# A small binder meets the helical face of HPr

A methionine sits in the middle of our site, a flexible, oily side chain on a helix with two leucines close by. It belongs to HPr, a phosphocarrier protein from Chlamydiales, and our sequence may represent just one domain of it.

Here is the target: MKKFSFAVTVTSPQGLHTRPATFIVKLLKGFSSTVTFTFNGETVNAKSVMNILLLAADQNSKIEVTVEGSDADLLKESLIKVFEQGFMERCNGG

And here is the 63-residue starting binder: SEEDEDEDFFNMSEEEFKKAFRRFARLALKKGSMSKEELKRLGKQSAKEIQKTIFEWLLKYFR

Folding the sequences together gives this model.
Amino acid sequence: MKKFSFAVTVTSPQGLHTRPATFIVKLLKGFSSTVTFTFNGETVNAKSVMNILLLAADQNSKIEVTVEGSDADLLKESLIKVFEQGFMERCNGG
Amino acid sequence: SEEDEDEDFFNMSEEEFKKAFRRFARLALKKGSMSKEELKRLGKQSAKEIQKTIFEWLLKYFR
């Protein structure tokens, strides 16, 4: 079972608000690995929208992501891509 | 459906819950949206009621 950490940077001008947090959780729930985000010494479960919001990460925040599981490498690639490209999830209302 | 889909938030361990409440209290005090007395009263409620209050507050604050 693989376990490692990597960094991502919040590029959203409004930080990790509800919209990007929801997108991240939908992505991460497709993986069996466990995932935590650490910011300013606080570690939260990244598969929970409310826990991501409690992190209160603003634009340009550097988040340490810790992953553990059989699909951890694929999770890392997908998550890095999402952070680099922004949280492009379209809703009917938007 | 956000409530229904955030099972990990509503089913967290007692230790994780205490940390979540502490983080929430810090944010709510910083925002000025709740007083220390309001947070103390909230902390006396059931875990389910506390989690629902935090859930609604976070959706409003981080909309």

All the structures were computed, and every verdict on binding reflects how a prediction rated the interface, with nothing measured.

That methionine is the target's Met50. In the starting model, the binder's Phe9, Phe55, Leu58 and Leu59 gathered around it, while Asp6 and Asp8 made hydrogen bonds nearby. The binder's first helix offered Arg23 and Arg26 to the target's Glu42, and Phe62 in its tail lay by the target's His17. Each round mutated the running best, initially this design, and was compared with it. Mutations always refer to the binder.

## The tail and the surroundings of Met50

Round 1 tried Phe62→His, which was predicted to impair binding. The phenylalanine had rested against the target's His17, Leu53 and Ala56, with its backbone hydrogen-bonded to Thr18. Histidine stayed near His17 and Leu53 and bonded to the Leu53 backbone, but let go of Ala56 and Thr18. Elsewhere, the binder's Asp6 reached the target's Val49, and Asp8 lost its bond to the target's Asn45. A smaller, more polar ring may suit this largely nonpolar spot less well.

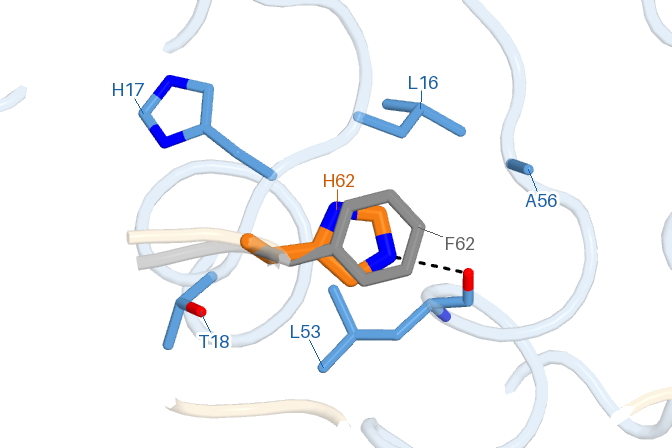
Phe62→His near the target's His17, Thr18, Leu53 and Ala56, with the old side chain in gray, the new one in orange and target residues in blue. Dashes in these pictures mark polar contacts in a single prediction; a bond that most other predictions lack is treated as absent in the text.

In round 2, Phe9→Met/Leu58→Ile was predicted to weaken binding. Both original residues had touched the target's Met50, and Leu58 also met its Leu53 and Leu54. The variant could not be placed reliably, so we cannot read its contacts or divide the blame.

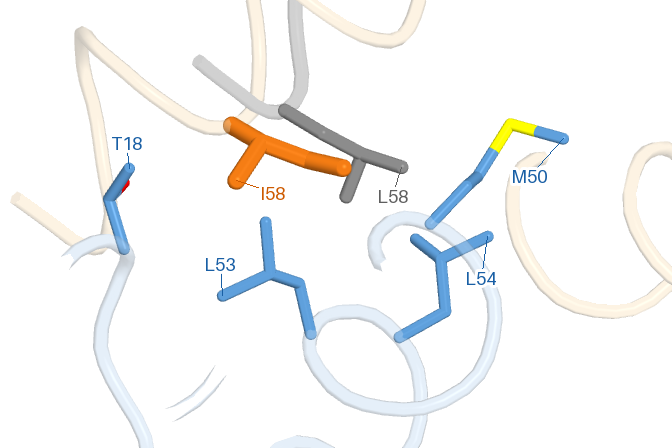
Leu58→Ile with the target's Thr18, Met50, Leu53 and Leu54.

Round 3 paired Met12→Ile/Phe62→Glu, and predicted binding suffered. Met12 had only grazed the target's Asn51, whereas Phe62 had been well engaged. The new arrangement was uncertain. A charge beside the target's Leu53 and Ala56 could be costly, though this pair cannot establish that.

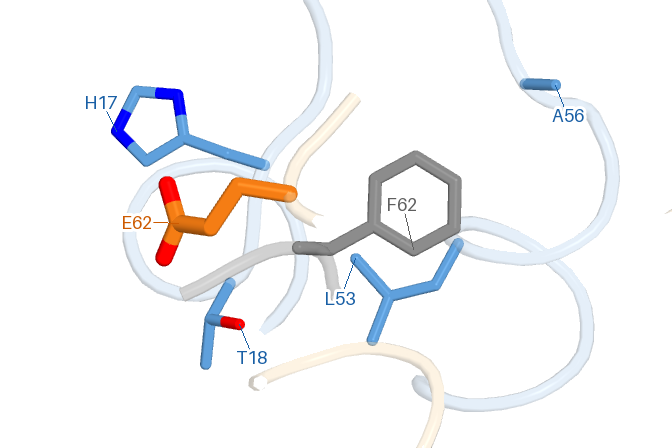
Phe62→Glu beside the target's His17, Thr18, Leu53 and Ala56.

Round 4 took Leu58→Ile alone, and it was predicted to impair binding severely. The snug fit against the target's Met50, Leu53 and Leu54 gave way to no dependable docking at all. Isoleucine is as hydrophobic as leucine but branches right next to the backbone, so its shape may fit poorly in this helical position.

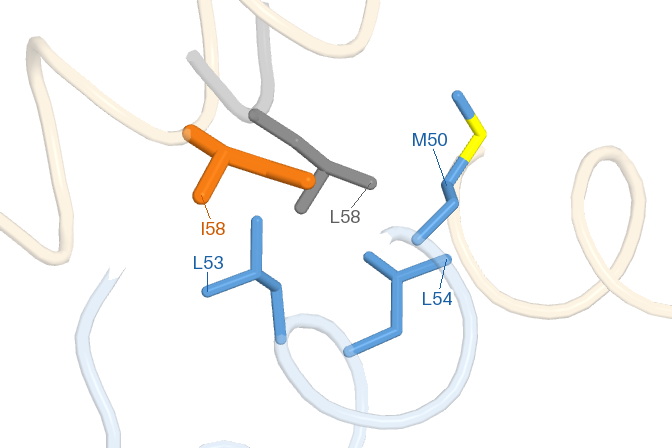
Leu58→Ile facing the target's Met50, Leu53 and Leu54.

With Phe9→Gly in round 5, the prediction was for poorer binding. The ring that had leaned on the target's Met50 was gone, and the complex became ill defined. Glycine removes nonpolar surface and loosens a loop, and either could have mattered.

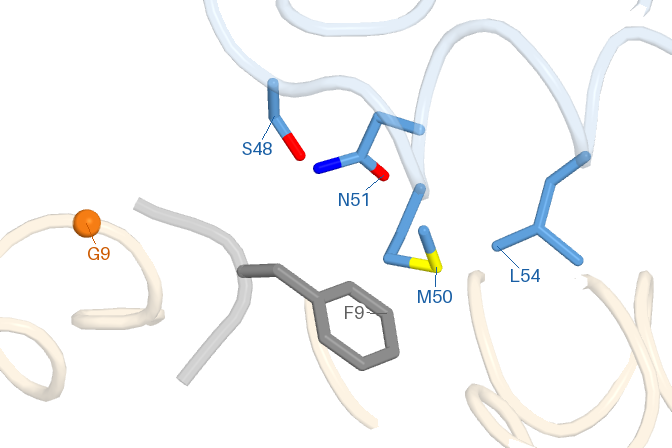
Phe9→Gly laid onto the earlier design's pose, near the target's Ser48, Met50, Asn51 and Leu54.

Phe9→Leu/Phe62→Met, in round 6, was also predicted to impair binding. The rings against the target's Met50 and His17 both became nonaromatic chains, and no trustworthy pose emerged. Keeping both positions hydrophobic was apparently not enough.

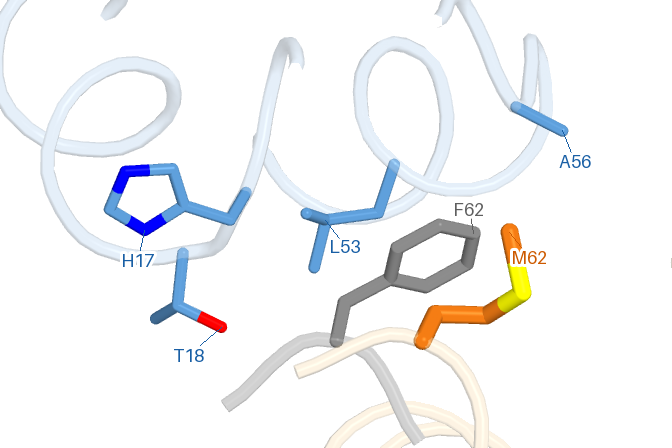
Phe62→Met among the target's His17, Thr18, Leu53 and Ala56.

Round 7 combined Phe9→Gly/Phe55→Lys, with binding predicted to decline. Both rings had covered the target's Met50, and the variant's position was left in doubt. Since the glycine had been unfavorable by itself, this says little about the lysine.

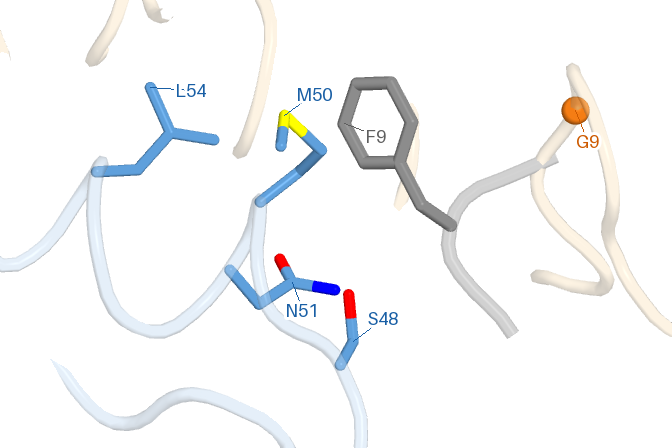
Phe9→Gly superimposed on the earlier design's pose, with the target's Ser48, Met50, Asn51 and Leu54.

## The strand edge and the neighboring helix

In round 8, Arg23→His/Phe62→Met was predicted to harm binding. Arg23 had formed a salt bridge with the target's Glu42, bonded to the Thr43 backbone and lain against Leu54. Histidine is shorter and mostly uncharged, so it would probably struggle to do all that. But the tail had changed too, and the model was too uncertain to separate the effects.

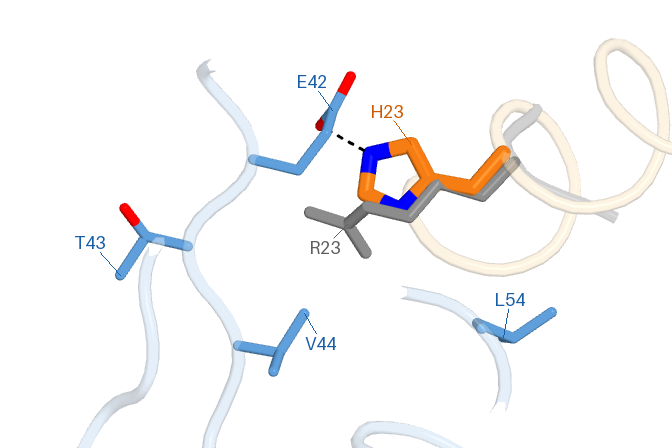
Arg23→His by the target's Glu42, Thr43, Val44 and Leu54.

Round 9 brought Phe9→Tyr/Leu58→His, and predicted binding fell. Here the binder shifted. Its Tyr9 met the target's Val49 instead of Met50, and its His58 kept only Leu53, adding a bond to that residue's backbone. The binder's Met12 and Phe17 moved onto the target's Met50, and Phe24 onto the target's Leu54. Meanwhile Asp8 lost the target's Asn45, and Phe62 lost His17 and part of its hydrogen bonding to Thr18. The new contacts apparently did not repay the losses.

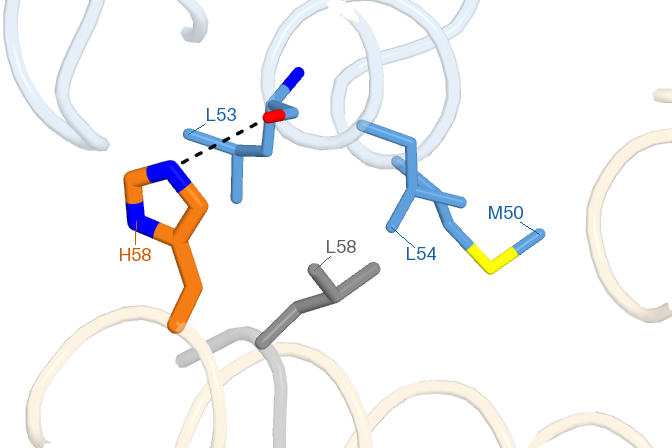
Leu58→His alongside the target's Met50, Leu53 and Leu54.

Arg63→Lys, in round 10, left predicted binding essentially unchanged. The terminal arginine had merely brushed the target's His17 and Thr18, and lysine made no lasting contact. There seemed little to lose, and the arginine stayed.

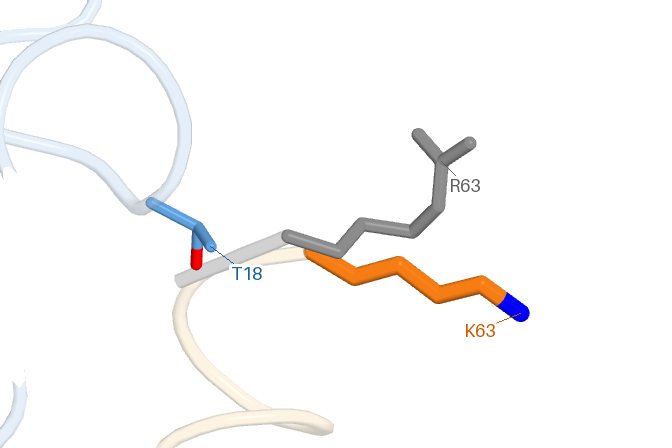
Arg63→Lys near the target's Thr18.

Round 11 tested Arg23→Asn, which was predicted to impair binding. The links to the target's Glu42, Thr43 and Leu54 were replaced by an unresolved interface. Asparagine can make hydrogen bonds, so arginine's reach and charge were probably what counted.

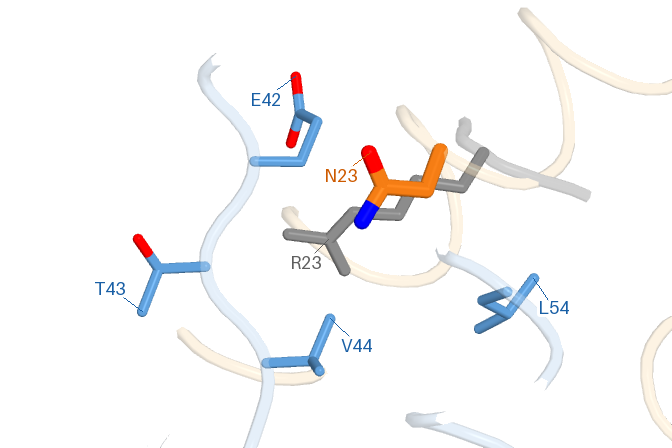
Arg23→Asn opposite the target's Glu42, Thr43, Val44 and Leu54.

## The helices and tail around the leucine patch

In round 12, Ile54→Met was predicted to improve binding, and the variant became the running best. Neither side chain touched the target consistently, so the contacts do not explain the gain. Methionine generally suits a helix well and might have helped the binder's own packing.

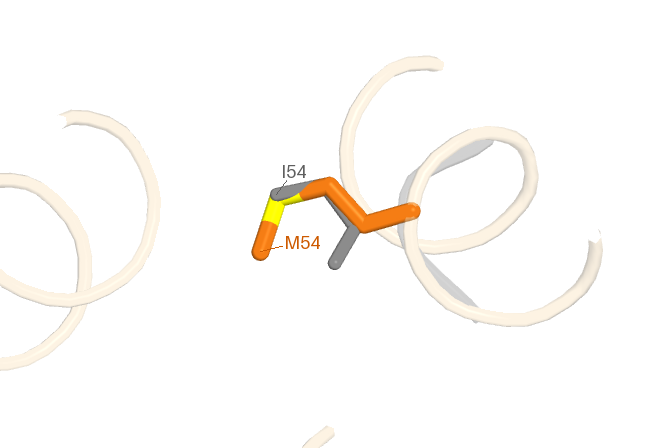
Ile54→Met, with no target residue close enough to draw.

Round 13 introduced Phe24→Asp, and the predicted damage to binding was large. The ring had only skimmed the target's Leu54, yet the variant found no convincing placement. Perhaps the phenylalanine supported the binder's fold, or a charge was unwelcome so near the target's leucines.

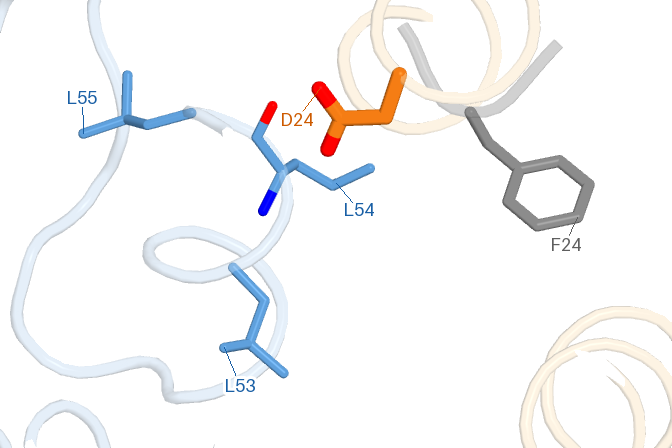
Phe24→Asp laid onto the earlier design's pose, beside the target's Leu53, Leu54 and Leu55.

Phe62→Trp, in round 14, was predicted to impair binding sharply. Phenylalanine had fitted among the target's His17, Leu53 and Ala56 while bonding to Thr18, but with tryptophan the docking became unreliable. Together with the histidine result, this suggests a site particular about both size and polarity.

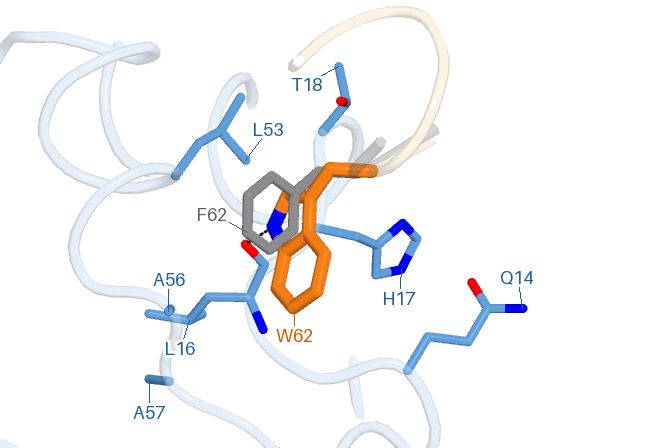
Phe62→Trp amid the target's His17, Thr18, Leu53 and Ala56.

For round 15, Glu2→Arg/Leu58→Ala, the prediction was improved binding, and both mutations joined Met54 in the running best. Position 2 had no persistent target contact before or after. Ala58 still touched the target's Met50 but gave up Leu53 and Leu54, and the binder's Leu59 left Met50 as well. Those losses do not explain a gain, and neither mutation was tested alone. Still, position 58 evidently did not need bulk in this setting, which fits the idea that isoleucine's trouble was its shape.

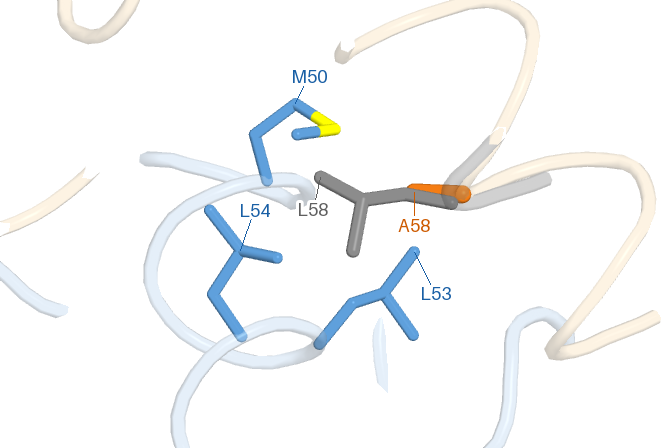
Leu58→Ala across from the target's Met50, Leu53 and Leu54.

## The front loop and the third helix

Round 16 tried Asp8→Leu, which was predicted to improve binding and became the running best. In the starting model, the aspartate had bonded to the target's Asn45. Leucine instead lay against the target's Lys26 and Lys29, whose long stems offer nonpolar surface, and made a backbone-to-backbone bond with its Val49.

The neighbors rearranged too. The binder's Phe9 gained contact with the target's Val49 and used its backbone to bond to Ser48 and the Met50 backbone. The binder's Asp6 gave up Ser48 and its own bond to that backbone. Leucine plausibly anchored the loop where its main chain could pair with the target's.

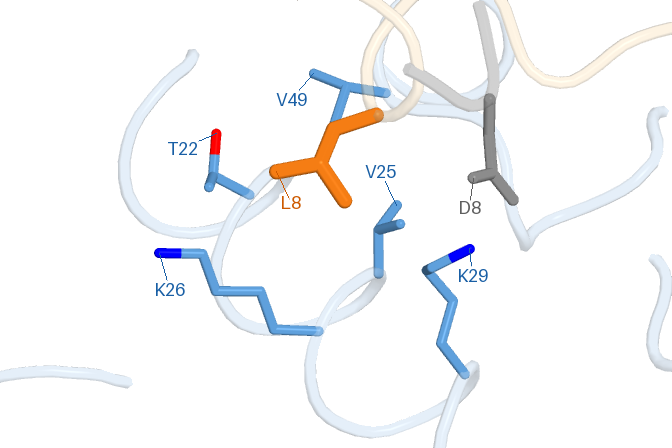
Asp8→Leu with the old binder laid onto the new pose, near the target's Thr22, Val25, Lys26, Lys29 and Val49.

In round 17, Ala47→Pro made no appreciable difference to predicted binding. Neither residue held a contact with the target. Proline often disturbs a helix, but no penalty was apparent here, and the alanine was retained.

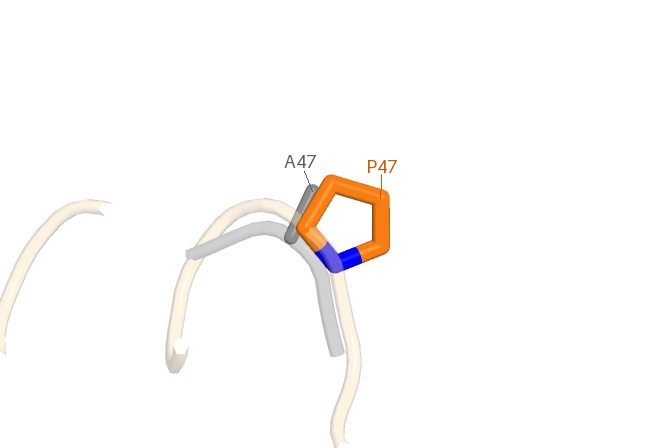
Ala47→Pro, with no target residue near enough to show.

## What this face of HPr asks for

The best design overall came from round 16 and carried Glu2→Arg/Asp8→Leu/Ile54→Met/Leu58→Ala. Its interface was modelled with confidence, and its predicted binding was far better than the starting design's.

Its sequence was: SREDEDELFFNMSEEEFKKAFRRFARLALKKGSMSKEELKRLGKQSAKEIQKTMFEWALKYFR

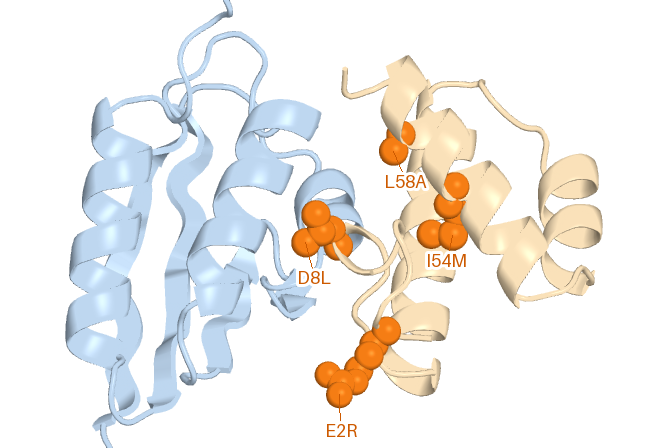
The whole final complex, with the target in pale blue, the binder in pale orange and side chains that differ from the start as orange spheres.

The predictions favored nonpolar cover for the target's Met50, finally supplied by the binder's Phe9, Phe10, Ala58 and Met54, which by then did reach it. They favored leucine at binder position 8, against the target's Lys26 and Lys29, with the surrounding loop hydrogen-bonded along target residues 47 to 50.

At the strand edge, they favored a long, positive side chain at binder position 23, with Arg23 and Arg26 both bridging to the target's Glu42. The binder's Phe24 and Leu27 gave hydrophobic cover to the target's Leu54. In the tail, phenylalanine was preferred at position 62, resting on the target's Leu53 and Ala56 with its backbone bonded to Thr18.

On the binder, the predictions argued against glycine at position 9, asparagine at 23, aspartate at 24, isoleucine at 58, and histidine or tryptophan at 62. Even a swap that looked conservative, or one at a residue hardly touching the target, could carry a large predicted cost.